Mutating a nanobody against a pre-crRNA processing endonuclease

The target, a pre-crRNA processing endonuclease: MNSTITFRVWGRQALFTDPVTKIGGEKFSYQVPTYEAIKGILKSIYWKPTLIWHIDKIRVMKPIRTQSKSTKPLDWNGGNTLAIYTFLQDVEYQVQAHFTWNEYWDELKNDRNLGKHMAIAERMLERGGRQDIFLGTRDCQGYVEPCEFGSPSRDGKAGFYDDIDNLDFGLMFHSFGYPEETGKHELISRFWQANMQYGVIEFPSVNDNTGRLKTRFIRNMQPEKPFKRGENVKPVEDEAKELGL

The starting binder, a 124-residue nanobody: QVQLVESGGGLVQPGGSLRLSCVASGFTFSSSRLKIIGWFRQAPGKEREGLSLINPDDGDKTSYSDSVKGRFTISRDNAKNTVYLQMNSLKPEDTAVYYCVAVLLGRPRPQEYWGQGTQVTVSS

Predicted complex (target, then binder):
């Protein structure tokens, strides 16, 4: 099944956080995006419960630059404290991703029209996303557009790390595993030893069986409410027709 | 090995002054690794409170919480690898453990380092 899309995403600031570890995890950005952050961007471009996005790889186009801020908390409500934030500055990435059908929602089998989902996803990408794009937090506006993986940056240059054979980032948060993805009534987290080779970060699949992902149980969790085509999920053919696809 | 060691705490009467010092080792204040250096405090049963910070990324811009602005002054001496907090017009509400805090660039993300703290008691 050919469900691959490629695009670029960029913005003035980013805050790619670790939602599991507590000390500094929500305030100090990772140096590169997490798998979960890229999946969130894809969902803002186009998502339905019928499909699951998988991130294959990203290419880091700009130098990794950080900027610290000493400010009132981003979710501040009138206290007298200061918070420390460390953002990434001037970021640009190329992304290759694909989707698979969500096998958990059997009632959505009749919504599994590859051509219609691809056409809508590509149209939403051309429009800059169905929803606003954020780079890790709502204060970090992002932008997306179609792009071939491996092409020059937005300013016509080679990727900054294209000639760097390896850069290790250490243990990074990868993604959550939800009941609707794993088939188990639990929430898990996944971590991996992140690296970049010639400017490219290749993410392990969430279905990896080679030991690249370290999983941790977080808590028991029930799946979300059932999705039903024609009730709380608009048929994909209807959505495509509304867009002239 | 990064260490931050505070000194200068103690008992003082309301309206008095104290000068806290924090000596850093395992990095230098002139390093591009240093993203933030400054002071927090925590009173018993209360949340930690950020008081004053120096931001080397933004031209050594200083920031102060509203609770200490005008009374406390942060400064640093790069040659001595030391950051200071001058505390004037002290009030009983300033009673807390005072912590030196540094944020250093690291992988996969910046790391926050804390000193052991120094007790400041303002007693009427």
């Amino acid at each position: 099944m050919n469900s691959t899309i490629t695009f670029r995403v960029w913005g003035r600031q980013a805050l790619f956080t670790d939602p599991v570890t507590k000390i500094g995890g929500e305030k100090f950005s990772y140096q590169v995006p997490t798998y979960e952050a890229i999946k969130g961007i894809l969902k803002s471009i186009y998502w339905k419960p019928t499909l699951i996005w998988h991130i294959d790889k990203i290419r880091v186009m700009k130098p990794i630059r950080t900027q610290s801020k000493s400010t009132k908390p981003l979710d501040w409500n009138g206290g007298n404290t200061l918070a420390i934030y460390t953002f990434l500055q001037d970021v640009e990435y190329q992304v290759q991703a694909h989707f698979t059908w969500n096998e958990y929602w059997d009632e959505l089998k009749n919504d599994r029209n590859l051509g219609k989902h691809m056409a809508i996803a590509e149209r939403m990408l051309e429009r800059g996303g169905r929803q606003d794009i954020f780079l890790g937090t709502r204060d970090c506006q992002g932008y997306v557009e179609p792009c071939e993986f491996g092409s020059p940056s937005r300013d016509g240059k080679a990727g900054f790390y294209d000639d760097i054979d390896n850069l290790d980032f250490g243990l990074m948060f990868h993604s959550f595993g939800y009941p609707e993805e794993t088939g188990k009534h639990e929430l898990i987290s996944r971590f991996w030893q992140a690296n970049m080779q010639y400017g490219v970060i290749e993410f392990p699949s969430v279905n990896d069986n080679t030991g690249r992902l370290k999983t941790r149980f977080i808590r028991n969790m029930q799946p979300e409410k059932p999705f039903k085509r024609g009730e709380n999920v608009k048929p994909v053919e209807d959505e495509a027709k509304e867009l002239g696809l | 090995q990064v260490q931050l060691v505070e000194s200068g705490g103690g008992l003082v009467q309301p309206g008095g002054s104290l000068r806290l010092s924090c000596v850093a080792s395992g990095f230098t204040f002139s390093s591009s690794r240093l993203k933030i250096i400054g002071w927090f405090r925590q009173a018993p049963g209360k949340e930690r409170e950020g008081l004053s910070l120096i931001n080397p990324d933004d031209g050594d811009k200083t920031s102060y919480s509203d609770s200490v602005k005008g009374r406390f002054t942060i400064s640093r001496d790069n040659a001595k690898n030391t950051v200071y907090l001058q505390m004037n017009s002290l009030k009983p509400e300033d009673t807390a453990v005072y912590y030196c805090v540094a944020v250093l660039l690291g992988r996969p993300r910046p790391q926050e380092y804390w000193g052991q703290g120094t007790q400041v008691t303002v007693s009427s």

The site is a patch of strands and loops. The nanobody's CDR3 loop lies across the target's Phe28, Tyr30 and Phe169, its CDR1 and CDR2 loops meet the strand carrying Thr66 and Ser68, and its framework touches the target's Thr81, Leu82 and Ile84. Residues are numbered sequentially along each chain, not by an antibody scheme.

All structures and binding effects here are computed, not measured. Each design mutates the template, meaning the best binder so far.

Could P108L cost the binder some of its grip? Yes, the predicted grip loosens sharply. In CDR3, Pro108 rests against the target's Tyr30 and Met172 and shares a backbone hydrogen bond with its Gln31. The leucine design cannot be placed reliably, so its contacts are unknown. Proline's compact ring may hold the loop in a shape that fits here.

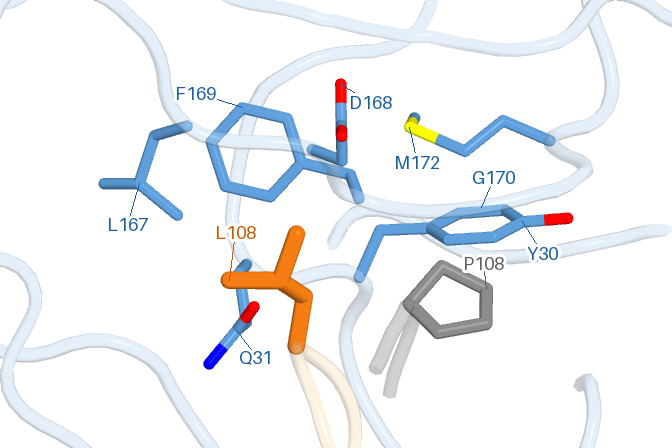
P108L laid onto the template's pose near target Tyr30, Gln31 and Met172, with the old side chain gray, the new one orange and target residues blue. The close-ups each come from a single predicted structure, whose polar contacts are dashed; a bond that most other predictions lack is treated as absent in the text.

Would the D57A design bind more weakly than the template, or more strongly? More weakly, the prediction says. Asp57 in CDR2 hydrogen-bonds to the backbone of the target's Ser68, which alanine's methyl group cannot do. Losing that bond is a plausible cause, though the mutant has no dependable pose to confirm it.

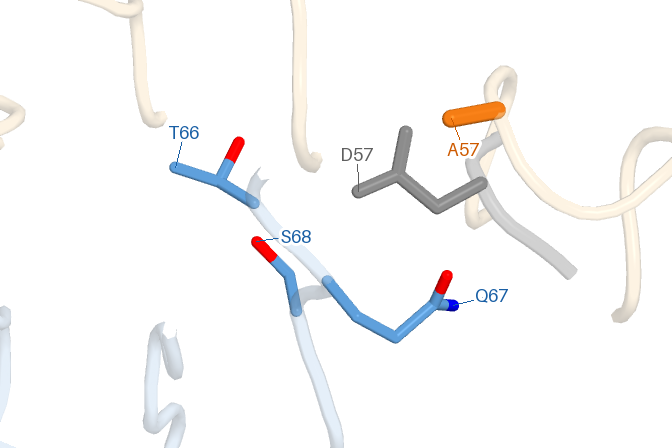
D57A beside target Thr66, Gln67 and Ser68.

Relative to the template, is N55L a tighter or a looser binder? Tighter, as modelled, and it becomes the template. Asn55 in CDR2 hydrogen-bonds to the target's Ser68 backbone, whereas leucine leans on the target's Lys69, whose long hydrocarbon stem may suit a nonpolar partner. The binder's Lys35 and Asp57 also gain contacts with Ser68, although its Gly50 loses a backbone bond to the target's Leu82.

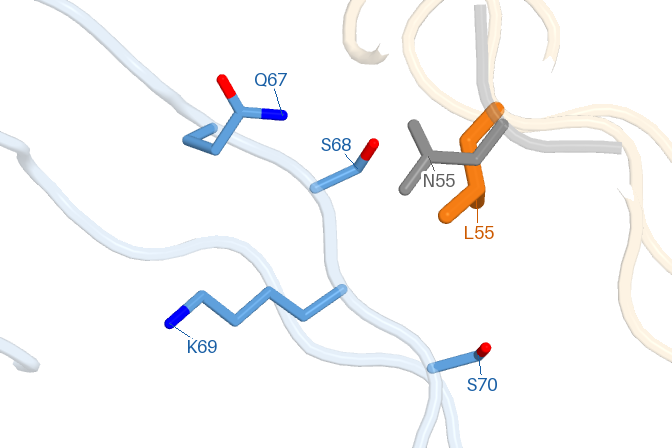
N55L beside target Ser68, Lys69 and Ser70.

Does P108H hurt or help binding? It hurts predicted binding badly. In this template, Pro108 nestles among the target's Tyr30, Phe169 and Met172 while bonding to its Gln31. Histidine, like leucine, yields no trustworthy pose. Two chemically different, larger residues faring so poorly suggests a constraint of space or loop shape.

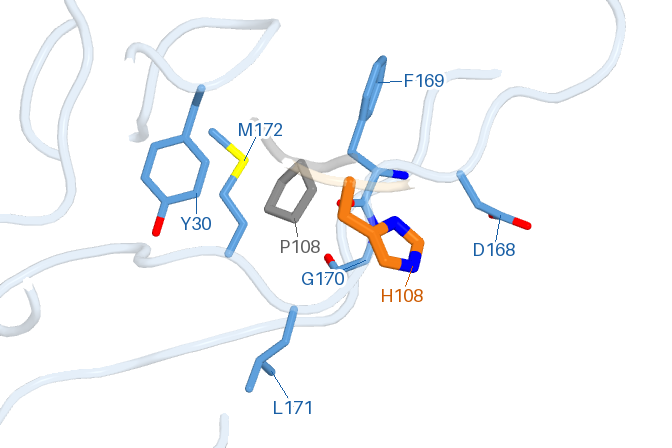
P108H among target Tyr30, Phe169 and Met172.

Does I36L weaken or strengthen the binder's grip? It weakens the computed grip. Ile36 in CDR1 touches both Ser68 and Ile84 on the target, while leucine keeps only Ile84. The binder's Arr109 also loses touch with the target's Gly25. Leucine has the same atoms as isoleucine, so where the side chain branches probably matters.

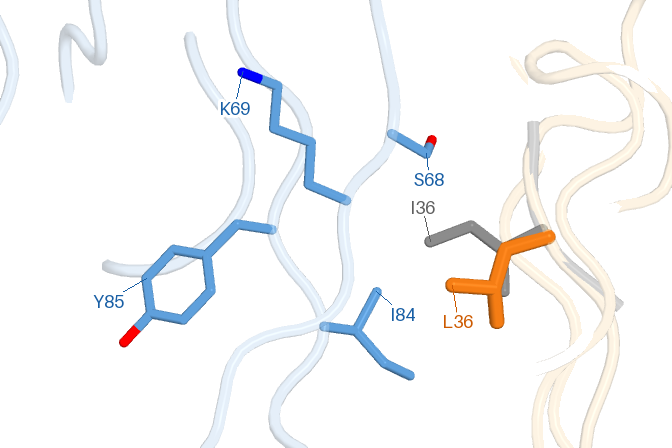
I36L near target Ser68 and Ile84.

Could V103D loosen the binder's hold? Yes, the modelled hold is far looser. Val103 in CDR3 lies against the target's Phe28, and no convincing pose emerges with aspartate. A likely reason is that a carboxylate gives up favorable contact with water when pressed against a nonpolar ring and gets little back.

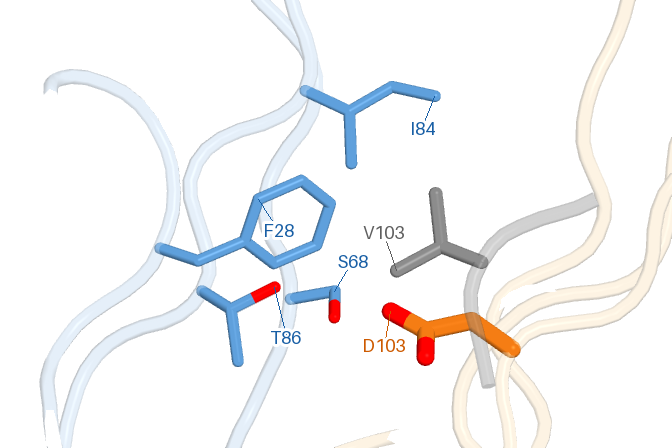
V103D near target Phe28 and Ile84.

Would K35S make binding weaker or stronger? Much weaker, by prediction. Lys35 in CDR1 lies along the target's Thr66 and uses its backbone to hydrogen-bond to the target's Ser68. Serine makes its own bond to Ser68 but gives up Thr66. Contacts from binder Asp57 to target Gln67 and from binder Arr109 to target Tyr30 go too. Lysine's reach seems to offer something a short polar group cannot replace.

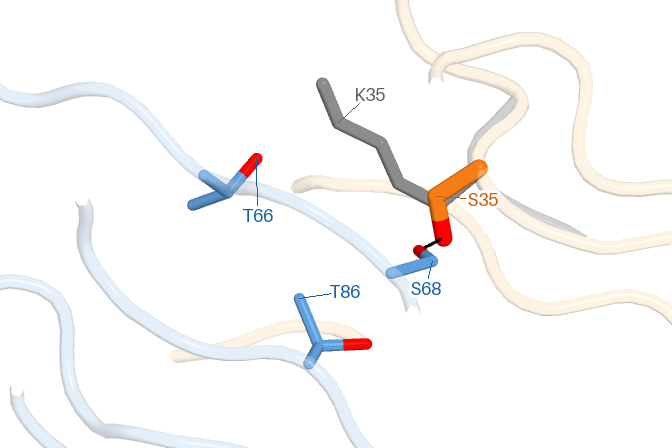
K35S beside target Thr66 and Ser68.

Is the I36E design a tighter or a looser binder than the template? It is expected to be far looser. Glutamate touches the target's Ser68 and Ile84 just as isoleucine does, while elsewhere a backbone bond returns and some packing is lost. The unchanged partners point to chemistry as the likely problem, since a charge now sits against nonpolar Ile84.

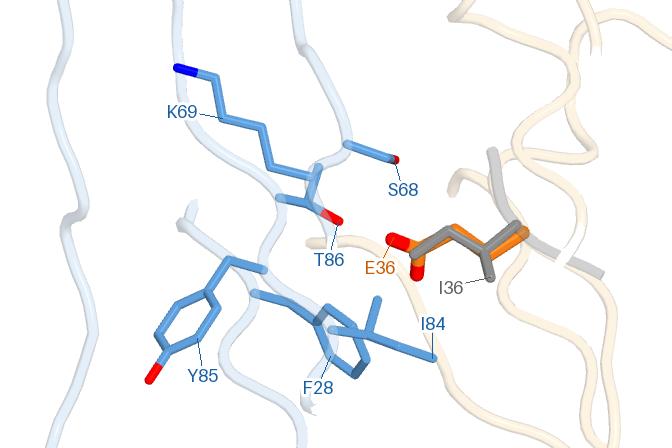
I36E near target Ser68, Ile84 and Thr86.

Does L105Y hurt binding or help it? It hurts considerably in the prediction. Leu105 in CDR3 only grazes the target's Gln31 and Thr66. Tyrosine presses against Gln31 and hydrogen-bonds to it, and the binder's Gly106 gains a bond there too. However, binder Lys35 loses its bond to target Ser68, and binder Arr109 lets go of target Gly25. Fitting the larger ring may disturb more of the interface than it adds.

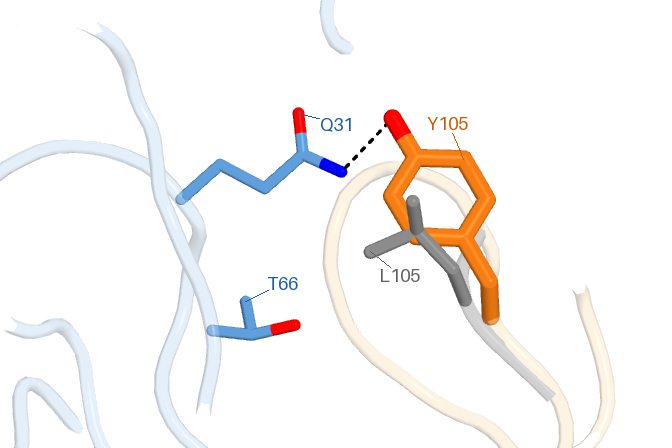
L105Y beside target Gln31 and Thr66.

Does R107K weaken the grip or strengthen it? Neither: the predicted grip is essentially unchanged, and the template keeps arginine. Arg107 in CDR3 lies on the target's Leu167 and Phe169 and bonds to the backbone of its Asp168. Lysine preserves that bond and rests on Asp168 and Phe169, though the binder's neighboring Pro108 shifts its contacts. Either long, positive side chain appears to serve.

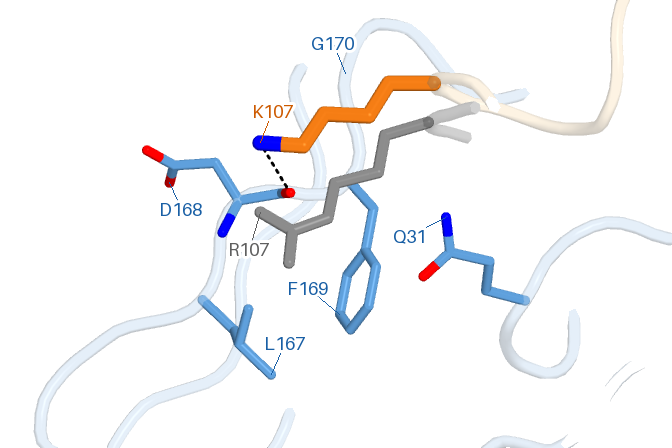
R107K alongside target Leu167, Asp168 and Phe169.

Could E112A cost the binder some grip? No, the computed grip tightens, and E112A joins N55L in the template. Both glutamate and alanine at this CDR3 position touch the target's Phe28, so the benefit may come from removing a charge beside that ring. Other contacts shift as well: binder Gly50, Leu105 and Gly106 gain contacts with target Leu82, Thr66 and Gln31 respectively, while binder Arr109 loses some.

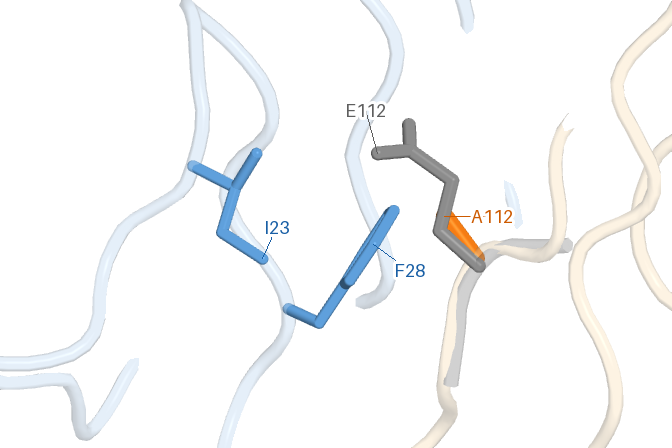
E112A near target Ile23 and Phe28.

Would a design with both D58P and R109K bind more weakly or more strongly? Far more weakly, as modelled. Position 58 in CDR2 only brushes the target's Gln67 with either residue. In CDR3, Lys109 keeps arginine's salt bridge to target Asp18 and its contact with Tyr30, but drops the target's Thr21, Phe28 and Ser29. The binder's Lys35 and Gly50 lose contacts too. Lysine may be a poor substitute for arginine's broad tip, or proline may distort CDR2, and this design cannot separate the two.

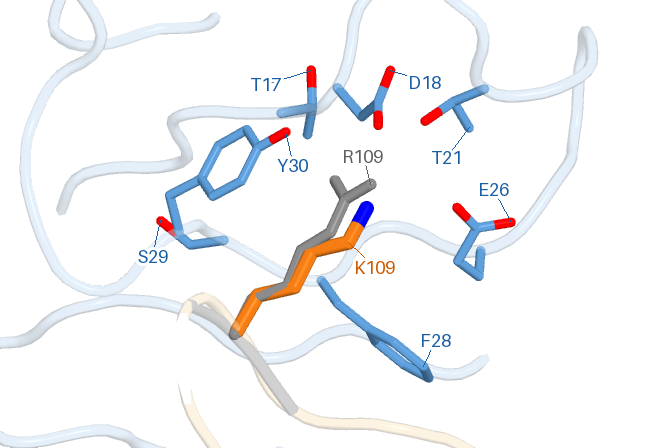
R109K among target Asp18, Thr21, Phe28 and Tyr30.

Do D57E and P108S together make a tighter or a looser binder? A much looser one, by prediction. In this template, Asp57 makes a web of hydrogen bonds with the target's Gln67 and Ser68, whereas the longer glutamate merely skims the target's Thr66. Ser108 keeps most of proline's contacts, losing target Met172 but adding a backbone bond with target Phe169. The larger visible loss is in CDR2, though neither mutation can be blamed alone.

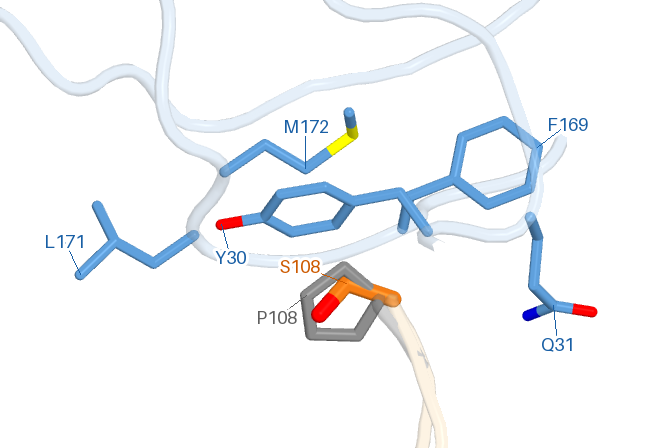
P108S among target Tyr30, Gln31, Phe169 and Met172.

Does D57H hurt or help? It greatly hurts predicted binding. Aspartate's bonds to the target's Gln67 and Ser68 vanish, and histidine finds no lasting contact. The binder's Lys35 and Leu105 lose contacts with the same strand. Together with D57A, this suggests that a short carboxylate is what anchors CDR2 here.

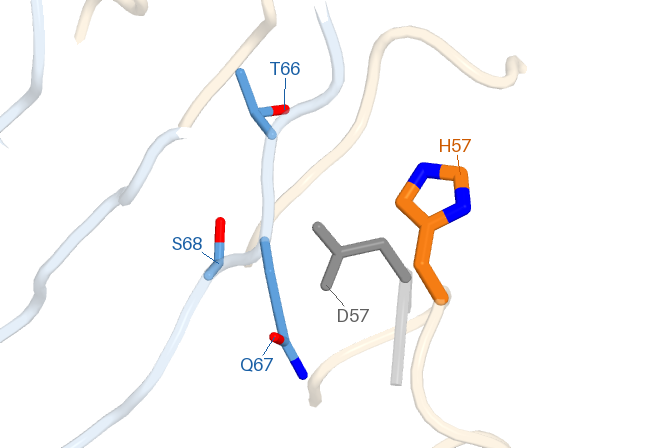
D57H beside target Thr66, Gln67 and Ser68.

Does pairing L53T with V101I weaken or strengthen the grip? It strengthens the modelled grip, and both mutations enter the template. Leu53 in CDR2 sits against the target's Leu82 and Ile84, while threonine instead touches and hydrogen-bonds to the target's Ser70. In CDR3, Val101 has no stable contact, and isoleucine just reaches Ile84. The binder's Leu55 gains contact with Ser70, while its Ser63, Tyr64 and Gly106 lose hydrogen bonds. The gain could come from the new polar pairing, the extra nonpolar bulk or both.

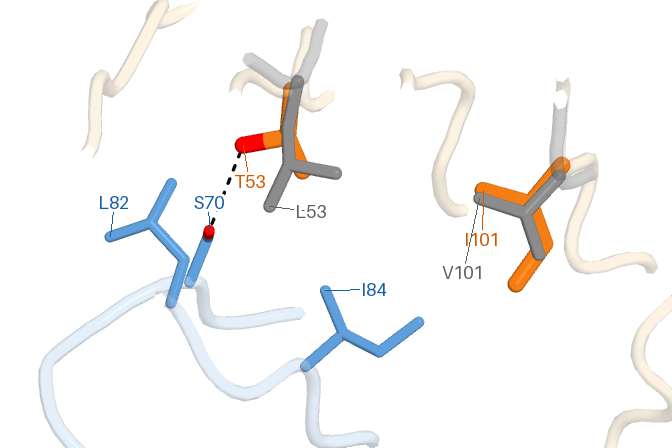
L53T and V101I near target Ser70, Leu82 and Ile84.

Could L55S cost the binder some of its hold? Yes, the predicted hold loosens, so leucine stays. Leu55 spans the target's Ser68, Lys69 and Ser70, while serine hardly reaches Ser68. Binder Lys35 and Asp57 also lose hydrogen bonds to that strand, and added packing elsewhere apparently fails to compensate. As with asparagine, a polar residue seems to cover this stretch less well than leucine.

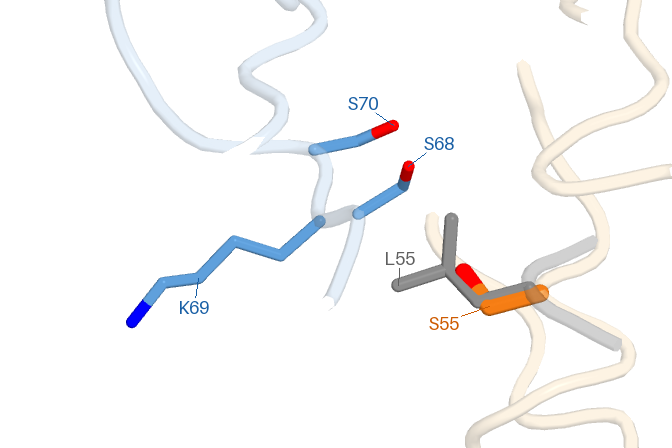
L55S beside target Ser68, Lys69 and Ser70.

The best design overall carries L53T, N55L, V101I and E112A. It is predicted to bind far better than the starting nanobody, with a confidently modelled interface.

Its sequence: QVQLVESGGGLVQPGGSLRLSCVASGFTFSSSRLKIIGWFRQAPGKEREGLSTILPDDGDKTSYSDSVKGRFTISRDNAKNTVYLQMNSLKPEDTAVYYCIAVLLGRPRPQAYWGQGTQVTVSS

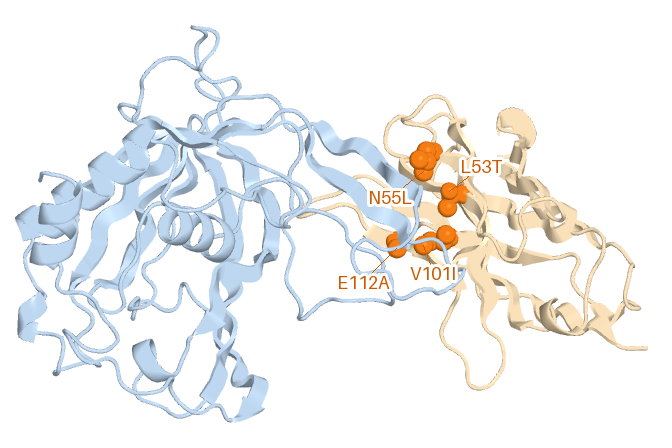
The whole final complex, with the target pale blue, the binder pale orange and the side chains that differ from the start as orange spheres.

Along the target strand from Thr66 to Ser70, the predictions favor precise hydrogen bonds flanked by packing. On the binder, that means a short aspartate at 57, a nonpolar leucine at 55, a long lysine at 35 and isoleucine's particular branching at 36. Threonine at 53 and isoleucine at 101 are favored as a pair.

On the aromatic patch formed by the target's Phe28, Tyr30 and Phe169, the predictions favor a binder with proline at 108 and small nonpolar residues at 103 and 112. Position 107 accepts arginine or lysine. Arginine is the safer choice at 109, facing the target's Asp18, although it is only replaced alongside another mutation.

The changes to avoid, going by the predictions, are negative charges against the target's Phe28 or Ile84, larger residues at binder positions 105 and 108, small polar ones at 35 and 55, and the loss of the binder's Asp57.